The target is superoxide dismutase, an enzyme that converts superoxide into oxygen and hydrogen peroxide. The site is formed mostly by helices, with neighbouring loops, and presents aromatic, polar and charged side chains.

Target sequence: MSFELPALPYEKNALEPHISAETLEYHYGKHHNTYVVNLNNLVKGSEFEGKSLVEIVKTSTGGVFNNAAQVWNHTFYWHCLSPQGGGEPTGAVAEAINKSFGSFAAFKEQFTDAAVKNFGAGWTWLVKKADGSLAIVSTSNAATPLTGADVPLLTVDVWEHAYYIDYRNARPKYLENFWALVNWAFVAENLA

Starting minibinder, 63 residues: SLAYGREMVEQQAALIKDPDERRAFLRLARKLLRKGVSYGMIEFLAVVRPDGRYLKVFEELAR

Computed backbone of the complex, before any changes:
């Protein structure tokens, strides 16, 4: 029994001009797929055989964790983007952001800053805390809020494979373009 | 960290079926790790290595 690369929610060129089809060819077709292949190889014959992806992420360490978490993170990430994304949140998402950050503009600035300053490869997240408030969390490499009590609402991938084809070392330009793609409907689903 | 990078380089190498390519990847990736290049960049370069347009970037980092 093995894990599979999930279908993209959109065509490989649907995020242009913000994220190129070439980036998706590599990011989804090679990087994400490689994590799936590695995970299947590591799980086969191990104590994790037959366990769900989420269970493996929450209970594993080392190479198993690194690959399982990246499979989960990337699947989540593709849904954080939409060819019809961008703009500003509305409804409950907007209210929660306003309550925790003061305004969408303040949230956007803080999230962007956190993502740009997240040293090395990793992820930056908007999460809901146990007390219902929202927070920005940066994680290194494969680390993910899925292993803790925080509920992930939105993420941006800041691994070089997410942006280097389109933006080279200019992570700030990647983040500028990310905002045009944010799938606020998905954020609303995660908040509910 | 260097320990994370070393583990992930071994896993990436295991996907390379040709033994000569695998050895060349390991030599270069280990050299880059020793020079302080993050695994994230090494991972990116490993995937695009057959695509010659990124070769110059790869070589400059390895220098």
């Amino acid at each position: 029994m093995s894990f599979e690369l999930p279908a993209l929610p959109y065509e490989k060129n649907a995020l242009e001009p913000h994220i190129s089809a070439e980036t998706l060819e590599y990011h989804y077709g090679k990087h994400h797929n490689t994590y799936v292949v590695n995970l299947n190889n590591l799980v086969k014959g191990s104590e994790f055989e037959g366990k769900s992806l989420v269970e493996i992420v929450k209970t594993s360490t080392g190479g198993v964790f690194n690959n399982a978490a990246q499979v989960w993170n990337h699947t989540f990430y593709w849904h954080c983007l939409s060819p019809q994304g961008g703009g500003e949140p509305t409804g409950a998402v907007a209210e929660a952001i306003n309550k925790s950050f003061g305004s969408f503009a303040a949230f956007k600035e803080q999230f962007t800053d956190a993502a740009v300053k997240n040293f090395g490869a990793g992820w930056t997240w908007l999460v809901k805390k146990a007390d219902g408030s929202l927070a920005i969390v940066s994680t290194s490499n494969a680390a993910t809020p899925l292993t803790g009590a925080d509920v992930p609402l939105l993420t941006v991938d800041v691994w070089e494979h997410a942006y280097y084809i389109d933006y080279r070392n200019a992570r700030p330009k990647y983040l500028e373009n990310f905002w045009a793609l944010v799938n606020w409907a998905f954020v609303a689903e995660n908040l509910a | 960290s260097l320990a994370y990078g070393r583990e992930m380089v071994e896993q990436q190498a295991a996907l390379i079926k040709d033994p000569d390519e695998r050895r060349a990847f390991l030599r270069l990736a280990r050299k880059l790790l020793r020079k302080g290049v993050s695994y994230g960049m090494i991972e990116f370069l490993a995937v695009v290595r057959p695509d010659g347009r990124y070769l110059k970037v790869f070589e400059e980092l390895a220098r």

Binder helix 1 lies along target N38, G62, G63, N66, N67 and N141, while helix 3 meets Y26, K30, H31, Y35, W159, E160, H161, Y164 and I165. Each mutant is made from, and compared with, the best design so far, called the template. All structures and binding effects here are computed predictions, not experimental findings.

## V48L

Were the binder to carry V48L, how would it fare against the template?

Prediction: Likely on par.

Valine and leucine at this helix 3 position both rest against target Y26, so the extra carbon finds no new partner. Elsewhere, binder Y54 loses target I165, and binder D51 leaves the like-charged target E22. The template stays.

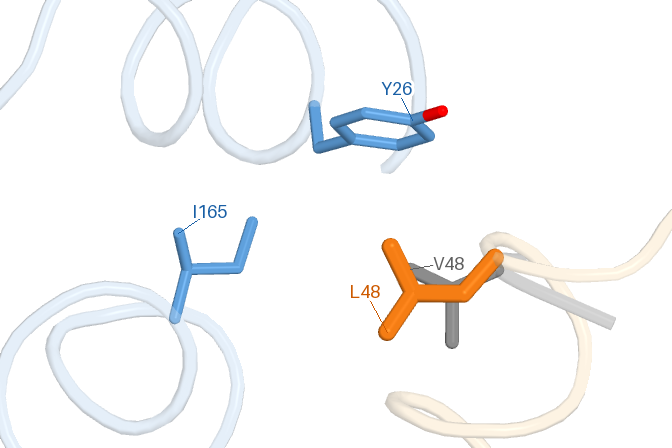
V48L beside target Y26 and I165, with the old side chain gray, the new one orange and target residues blue. Throughout, dashed lines are the polar contacts of just the one model drawn; the text follows the consensus of the predictions, so the two can differ.

## Y4L/F44K

Does Y4L/F44K disrupt association with the target?

Prediction: Yes, severely.

In the template, binder Y4 lies against target N66 and N141, and binder F44 nestles among target E160, H161, Y164 and I165. The mutant cannot be placed reliably. Burying a charge where a ring sat is plausibly costly, but either substitution could be responsible.

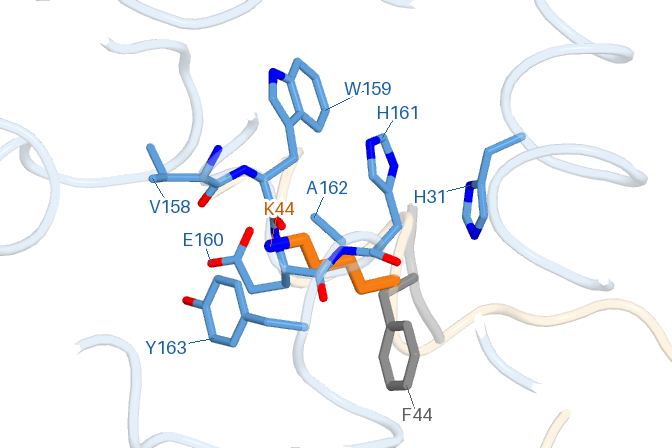
F44K laid onto the template's pose, near target H31, W159, E160 and H161.

## G40N

Which label fits G40N: beneficial, detrimental or neutral?

Prediction: Strongly detrimental.

Binder G40, in helix 3, only grazes target A121, W159 and E160, yet with asparagine no dependable complex emerges. Glycine has no side chain, and probably lets the helix approach closely here.

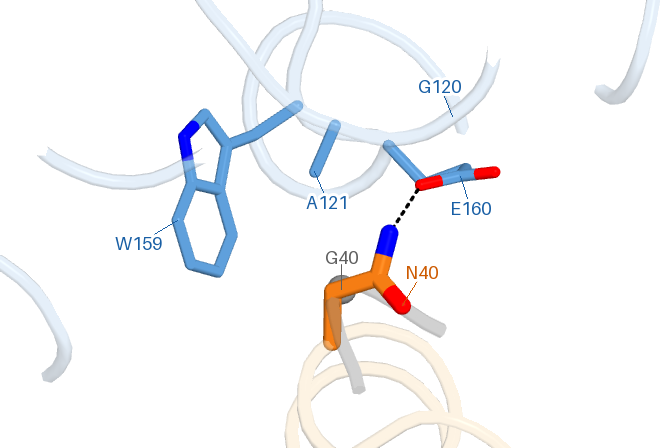
G40N with target G120, A121, W159 and E160.

## G40M

Does G40M compromise binding relative to the template?

Prediction: Yes, greatly.

Methionine is flexible and nonpolar, but it too leaves the binder without a clear placement. Since polar and greasy replacements fare alike, the likely problem is lack of room beside target A121, W159 and E160.

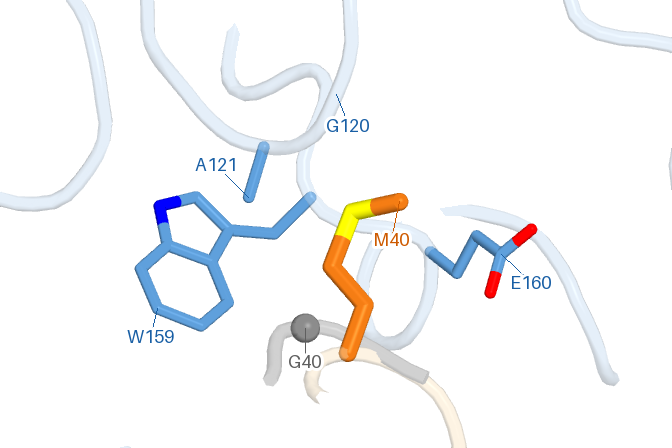
G40M with target G120, A121, W159 and E160.

## Y4I/M41D

Suppose we keep only mutants that improve binding. Does Y4I/M41D qualify?

Prediction: It doesn't; binding falls sharply.

Binder M41, in helix 3, leans on target E160 and Y164 and hydrogen-bonds to E160 through its backbone. The mutant's binding mode is unresolved. Aspartate could be repelled by E160, although removing the ring of binder Y4 may also contribute.

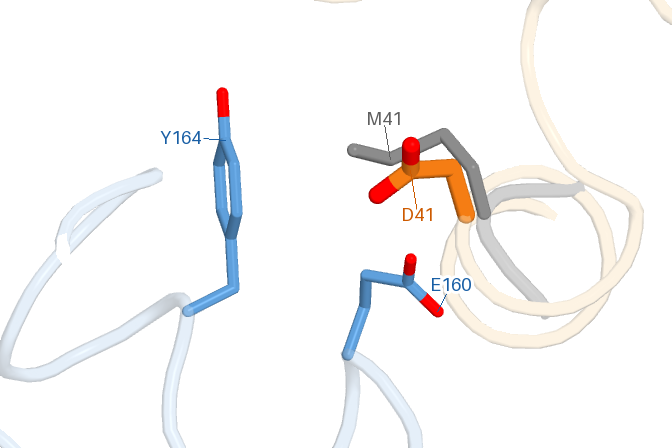
M41D beside target E160 and Y164.

## Q11A/G40D

Does Q11A/G40D damage binding to the target?

Prediction: It does; binding suffers badly.

Alanine cannot make the hydrogen bond from binder Q11, in helix 1, to target N67, and aspartate brings bulk and negative charge toward target E160. No trustworthy arrangement results. The earlier glycine mutants make G40D the likelier culprit, though this pair does not isolate it.

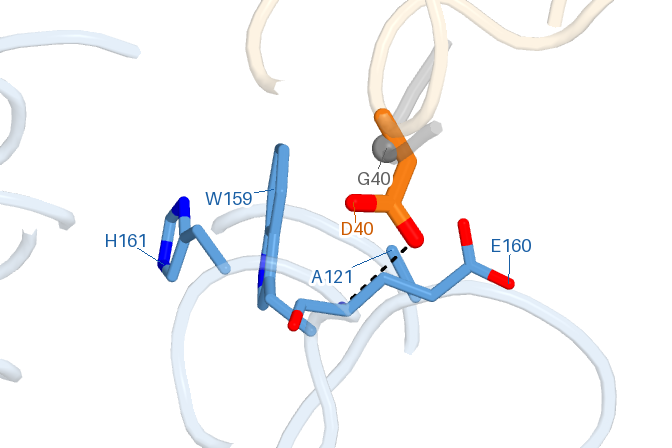
G40D among target A121, W159, E160 and H161.

## F44Q/V47F

How would a binder carrying F44Q/V47F compare with the template?

Prediction: Likely worse.

Binder Q44 still meets target E160 and H161 but gives up Y164 and I165. One helical turn along, binder F47 adds target T34 to valine's partners Y26, K30 and H31, while binder M8 loses target N66. The lost aromatic packing may outweigh the gain, or F47 may fit awkwardly.

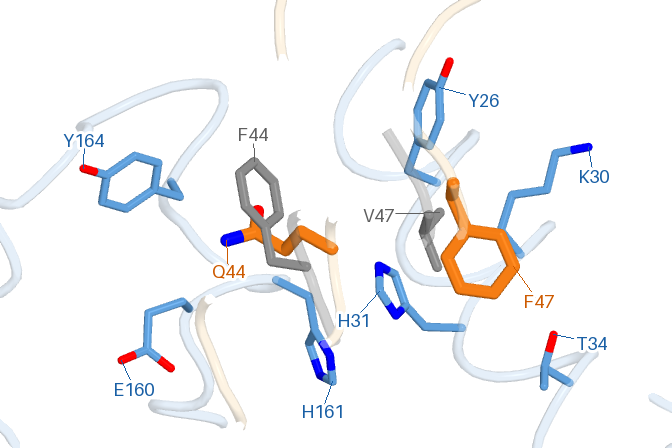
F44Q/V47F with target Y26, K30, H31, T34, E160, H161 and Y164.

## E43R/V47L

Does E43R/V47L disrupt the binder's association with the target?

Prediction: Yes, association is heavily disrupted.

Binder E43, in helix 3, hydrogen-bonds to target H31, Y35 and H161 and lies against W159. Arginine is longer and oppositely charged, so it probably cannot join that network. The mutant has no well-defined position, and the share due to V47L is unknown.

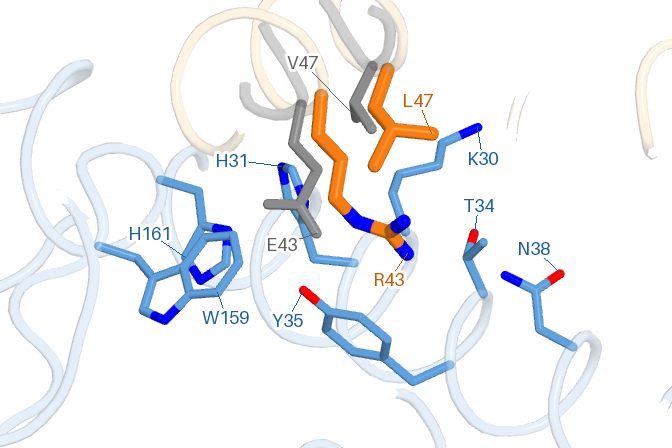
E43R/V47L near target K30, H31, Y35, W159 and H161.

## V9A/E43M

Is V9A/E43M beneficial, detrimental or neutral?

Prediction: Detrimental.

Binder position 9, in helix 1, makes no lasting target contact with either side chain. Binder M43 loses all of glutamate's hydrogen bonds and merely brushes target H31. Similar length seems no substitute for a carboxylate, though an effect of V9A on the fold remains possible.

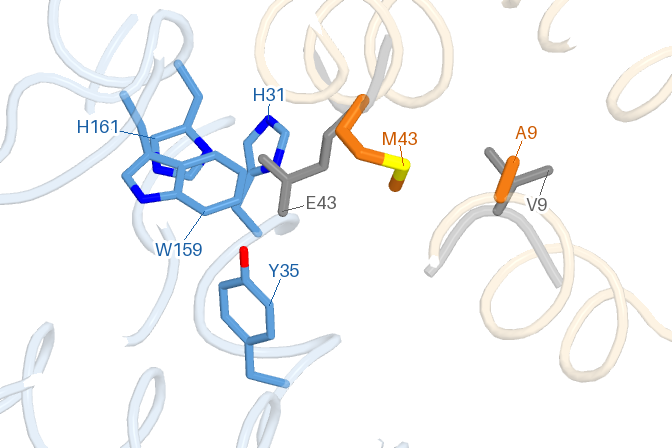
V9A/E43M with target H31, Y35, W159 and H161.

## A46Y/V48L

Does A46Y/V48L compromise binding relative to the template?

Prediction: No, it's an improvement.

Binder L48 now reaches target I165 as well as Y26, while position 46, also in helix 3, has no steady target partner before or after. Binder D51 again leaves target E22, binder R53 loses its salt bridge to E22, and binder Y54 loses I165.

Because V48L alone is neutral, Y46 appears to matter, by itself or together with leucine, but the contacts do not show how. Both substitutions enter the template.

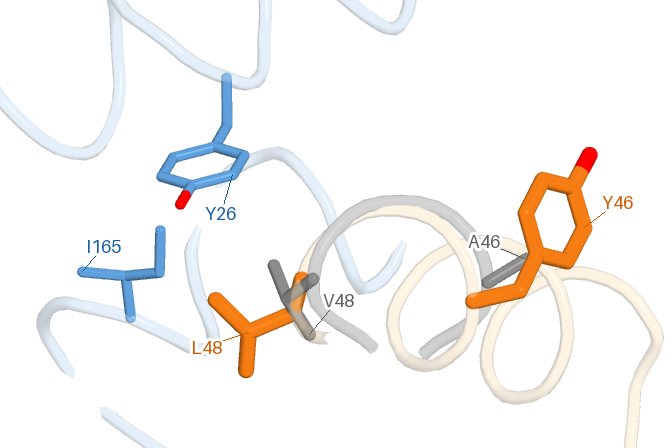
A46Y/V48L with target Y26 and I165.

## E43R

If only improved binders earn a place, does E43R qualify?

Prediction: It doesn't; binding drops steeply.

Glutamate's bonds to target H31, Y35 and H161 give way to a complex that cannot be modelled with confidence. With binder V47 untouched, arginine alone suffices for the loss, presumably through its charge, its size or both.

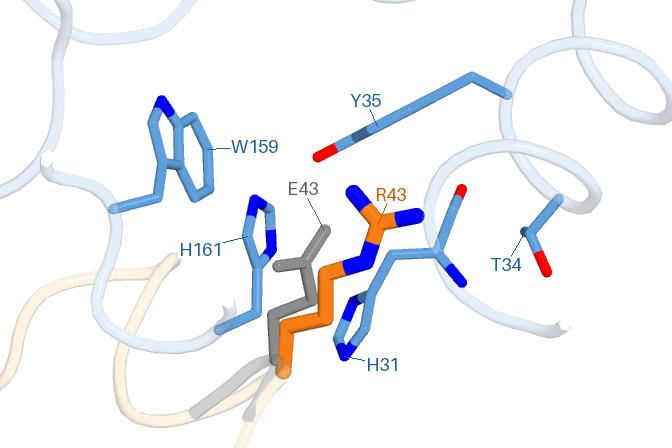
E43R laid onto the template's pose, among target H31, T34, Y35, W159 and H161.

## E43D/V47A

Would E43D/V47A damage binding?

Prediction: It would; binding suffers.

Binder D43 keeps the charge, the bonds to target H31 and H161 and the contact with W159, but the shorter acid misses Y35. Binder A47 retains target H31 and loses Y26 and K30. Either shortening could account for the decline.

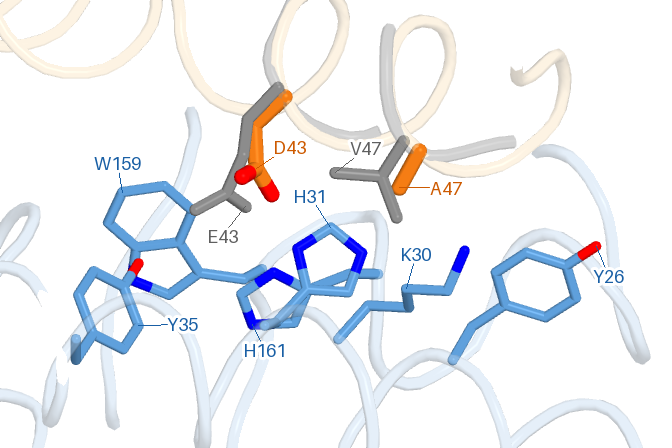
E43D/V47A with target Y26, K30, H31, Y35, W159 and H161.

## S1T

Were the binder to carry S1T, how would it fare?

Prediction: Likely level with the template.

Serine and threonine at the binder's N-terminus both just skim target N141, so the added methyl group apparently has little to do. Serine stays.

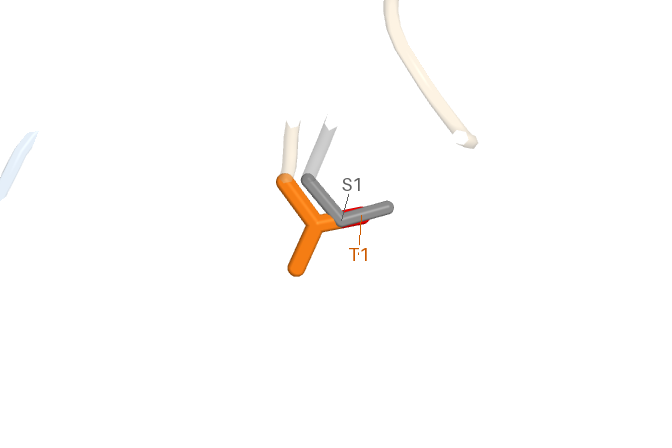
S1T, with no target residue near enough to be drawn.

## L15N

Does L15N disrupt association with the target?

Prediction: No, association is promoted.

In this template, binder L15 in helix 1 lightly touches target T34, N38 and N41, and asparagine brushes only N38. An amide may suit this polar patch better than a loosely packed leucine, although such faint contacts settle little. L15N is carried forward.

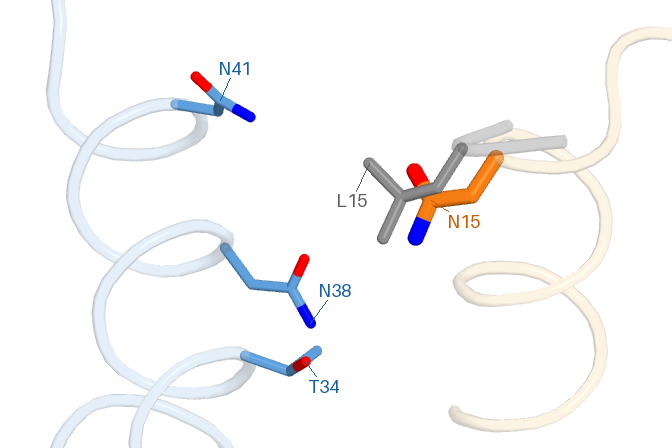
L15N facing target T34, N38 and N41.

## Q11V/R49L

Does Q11V/R49L compromise binding relative to the template?

Prediction: No, it improves on it.

Binder V11 keeps glutamine's packing against target N38 but forfeits the hydrogen bond to N67. Binder position 49, in a loop, has no persistent target contact as arginine or leucine. The contacts do not explain the gain, and neither substitution can claim it alone. Both are kept.

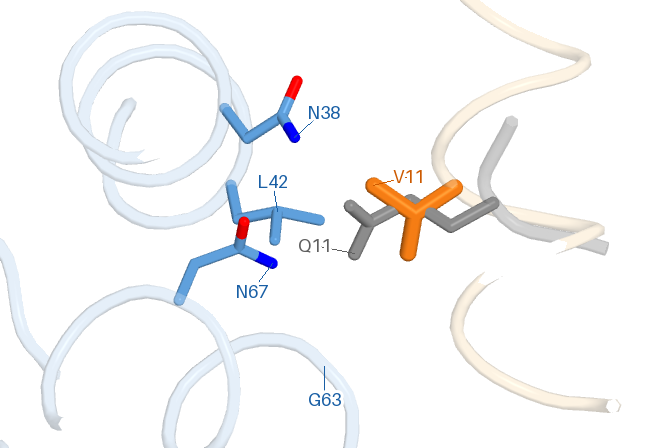
Q11V near target N38, L42, G63 and N67.

## What this target wants

The best design carries Q11V/L15N/A46Y/V48L/R49L. It is predicted to fare far better than the start, with a confidently modelled interface.

Final sequence: SLAYGREMVEVQAANIKDPDERRAFLRLARKLLRKGVSYGMIEFLYVLLPDGRYLKVFEELAR

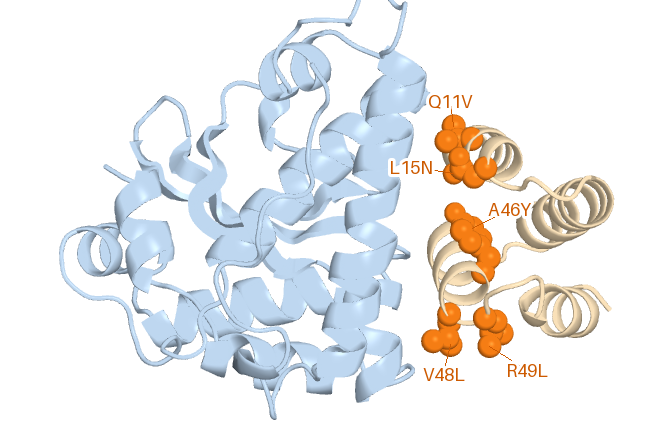
The final complex, with the target pale blue, the binder pale orange and side chains that differ from the start as orange spheres.

The predictions favor preserving the centre of binder helix 3. That means glycine at 40, where space seems tight, and glutamate at 43 to reach target H31, Y35 and H161. They also support nonpolar packing by binder M41 and F44 around target E160 and Y164, and by binder V47 against target K30 and H31, though these positions change only in double mutants. Binder position 48 accepts valine or leucine against target Y26.

On helix 1, the favored design keeps aromatic Y4 against target N66, N141, A142 and W159. Binder V11 rests on target N38, and binder N15 hydrogen-bonds to it in the final model. Binder Y46 and L49 belong to favored pairs without a direct interface role.

The predictions argue against side chains at binder position 40 and arginine at 43. More tentatively, they discourage methionine or aspartate at 43, an acid at 41, and removing the rings at 4 and 44.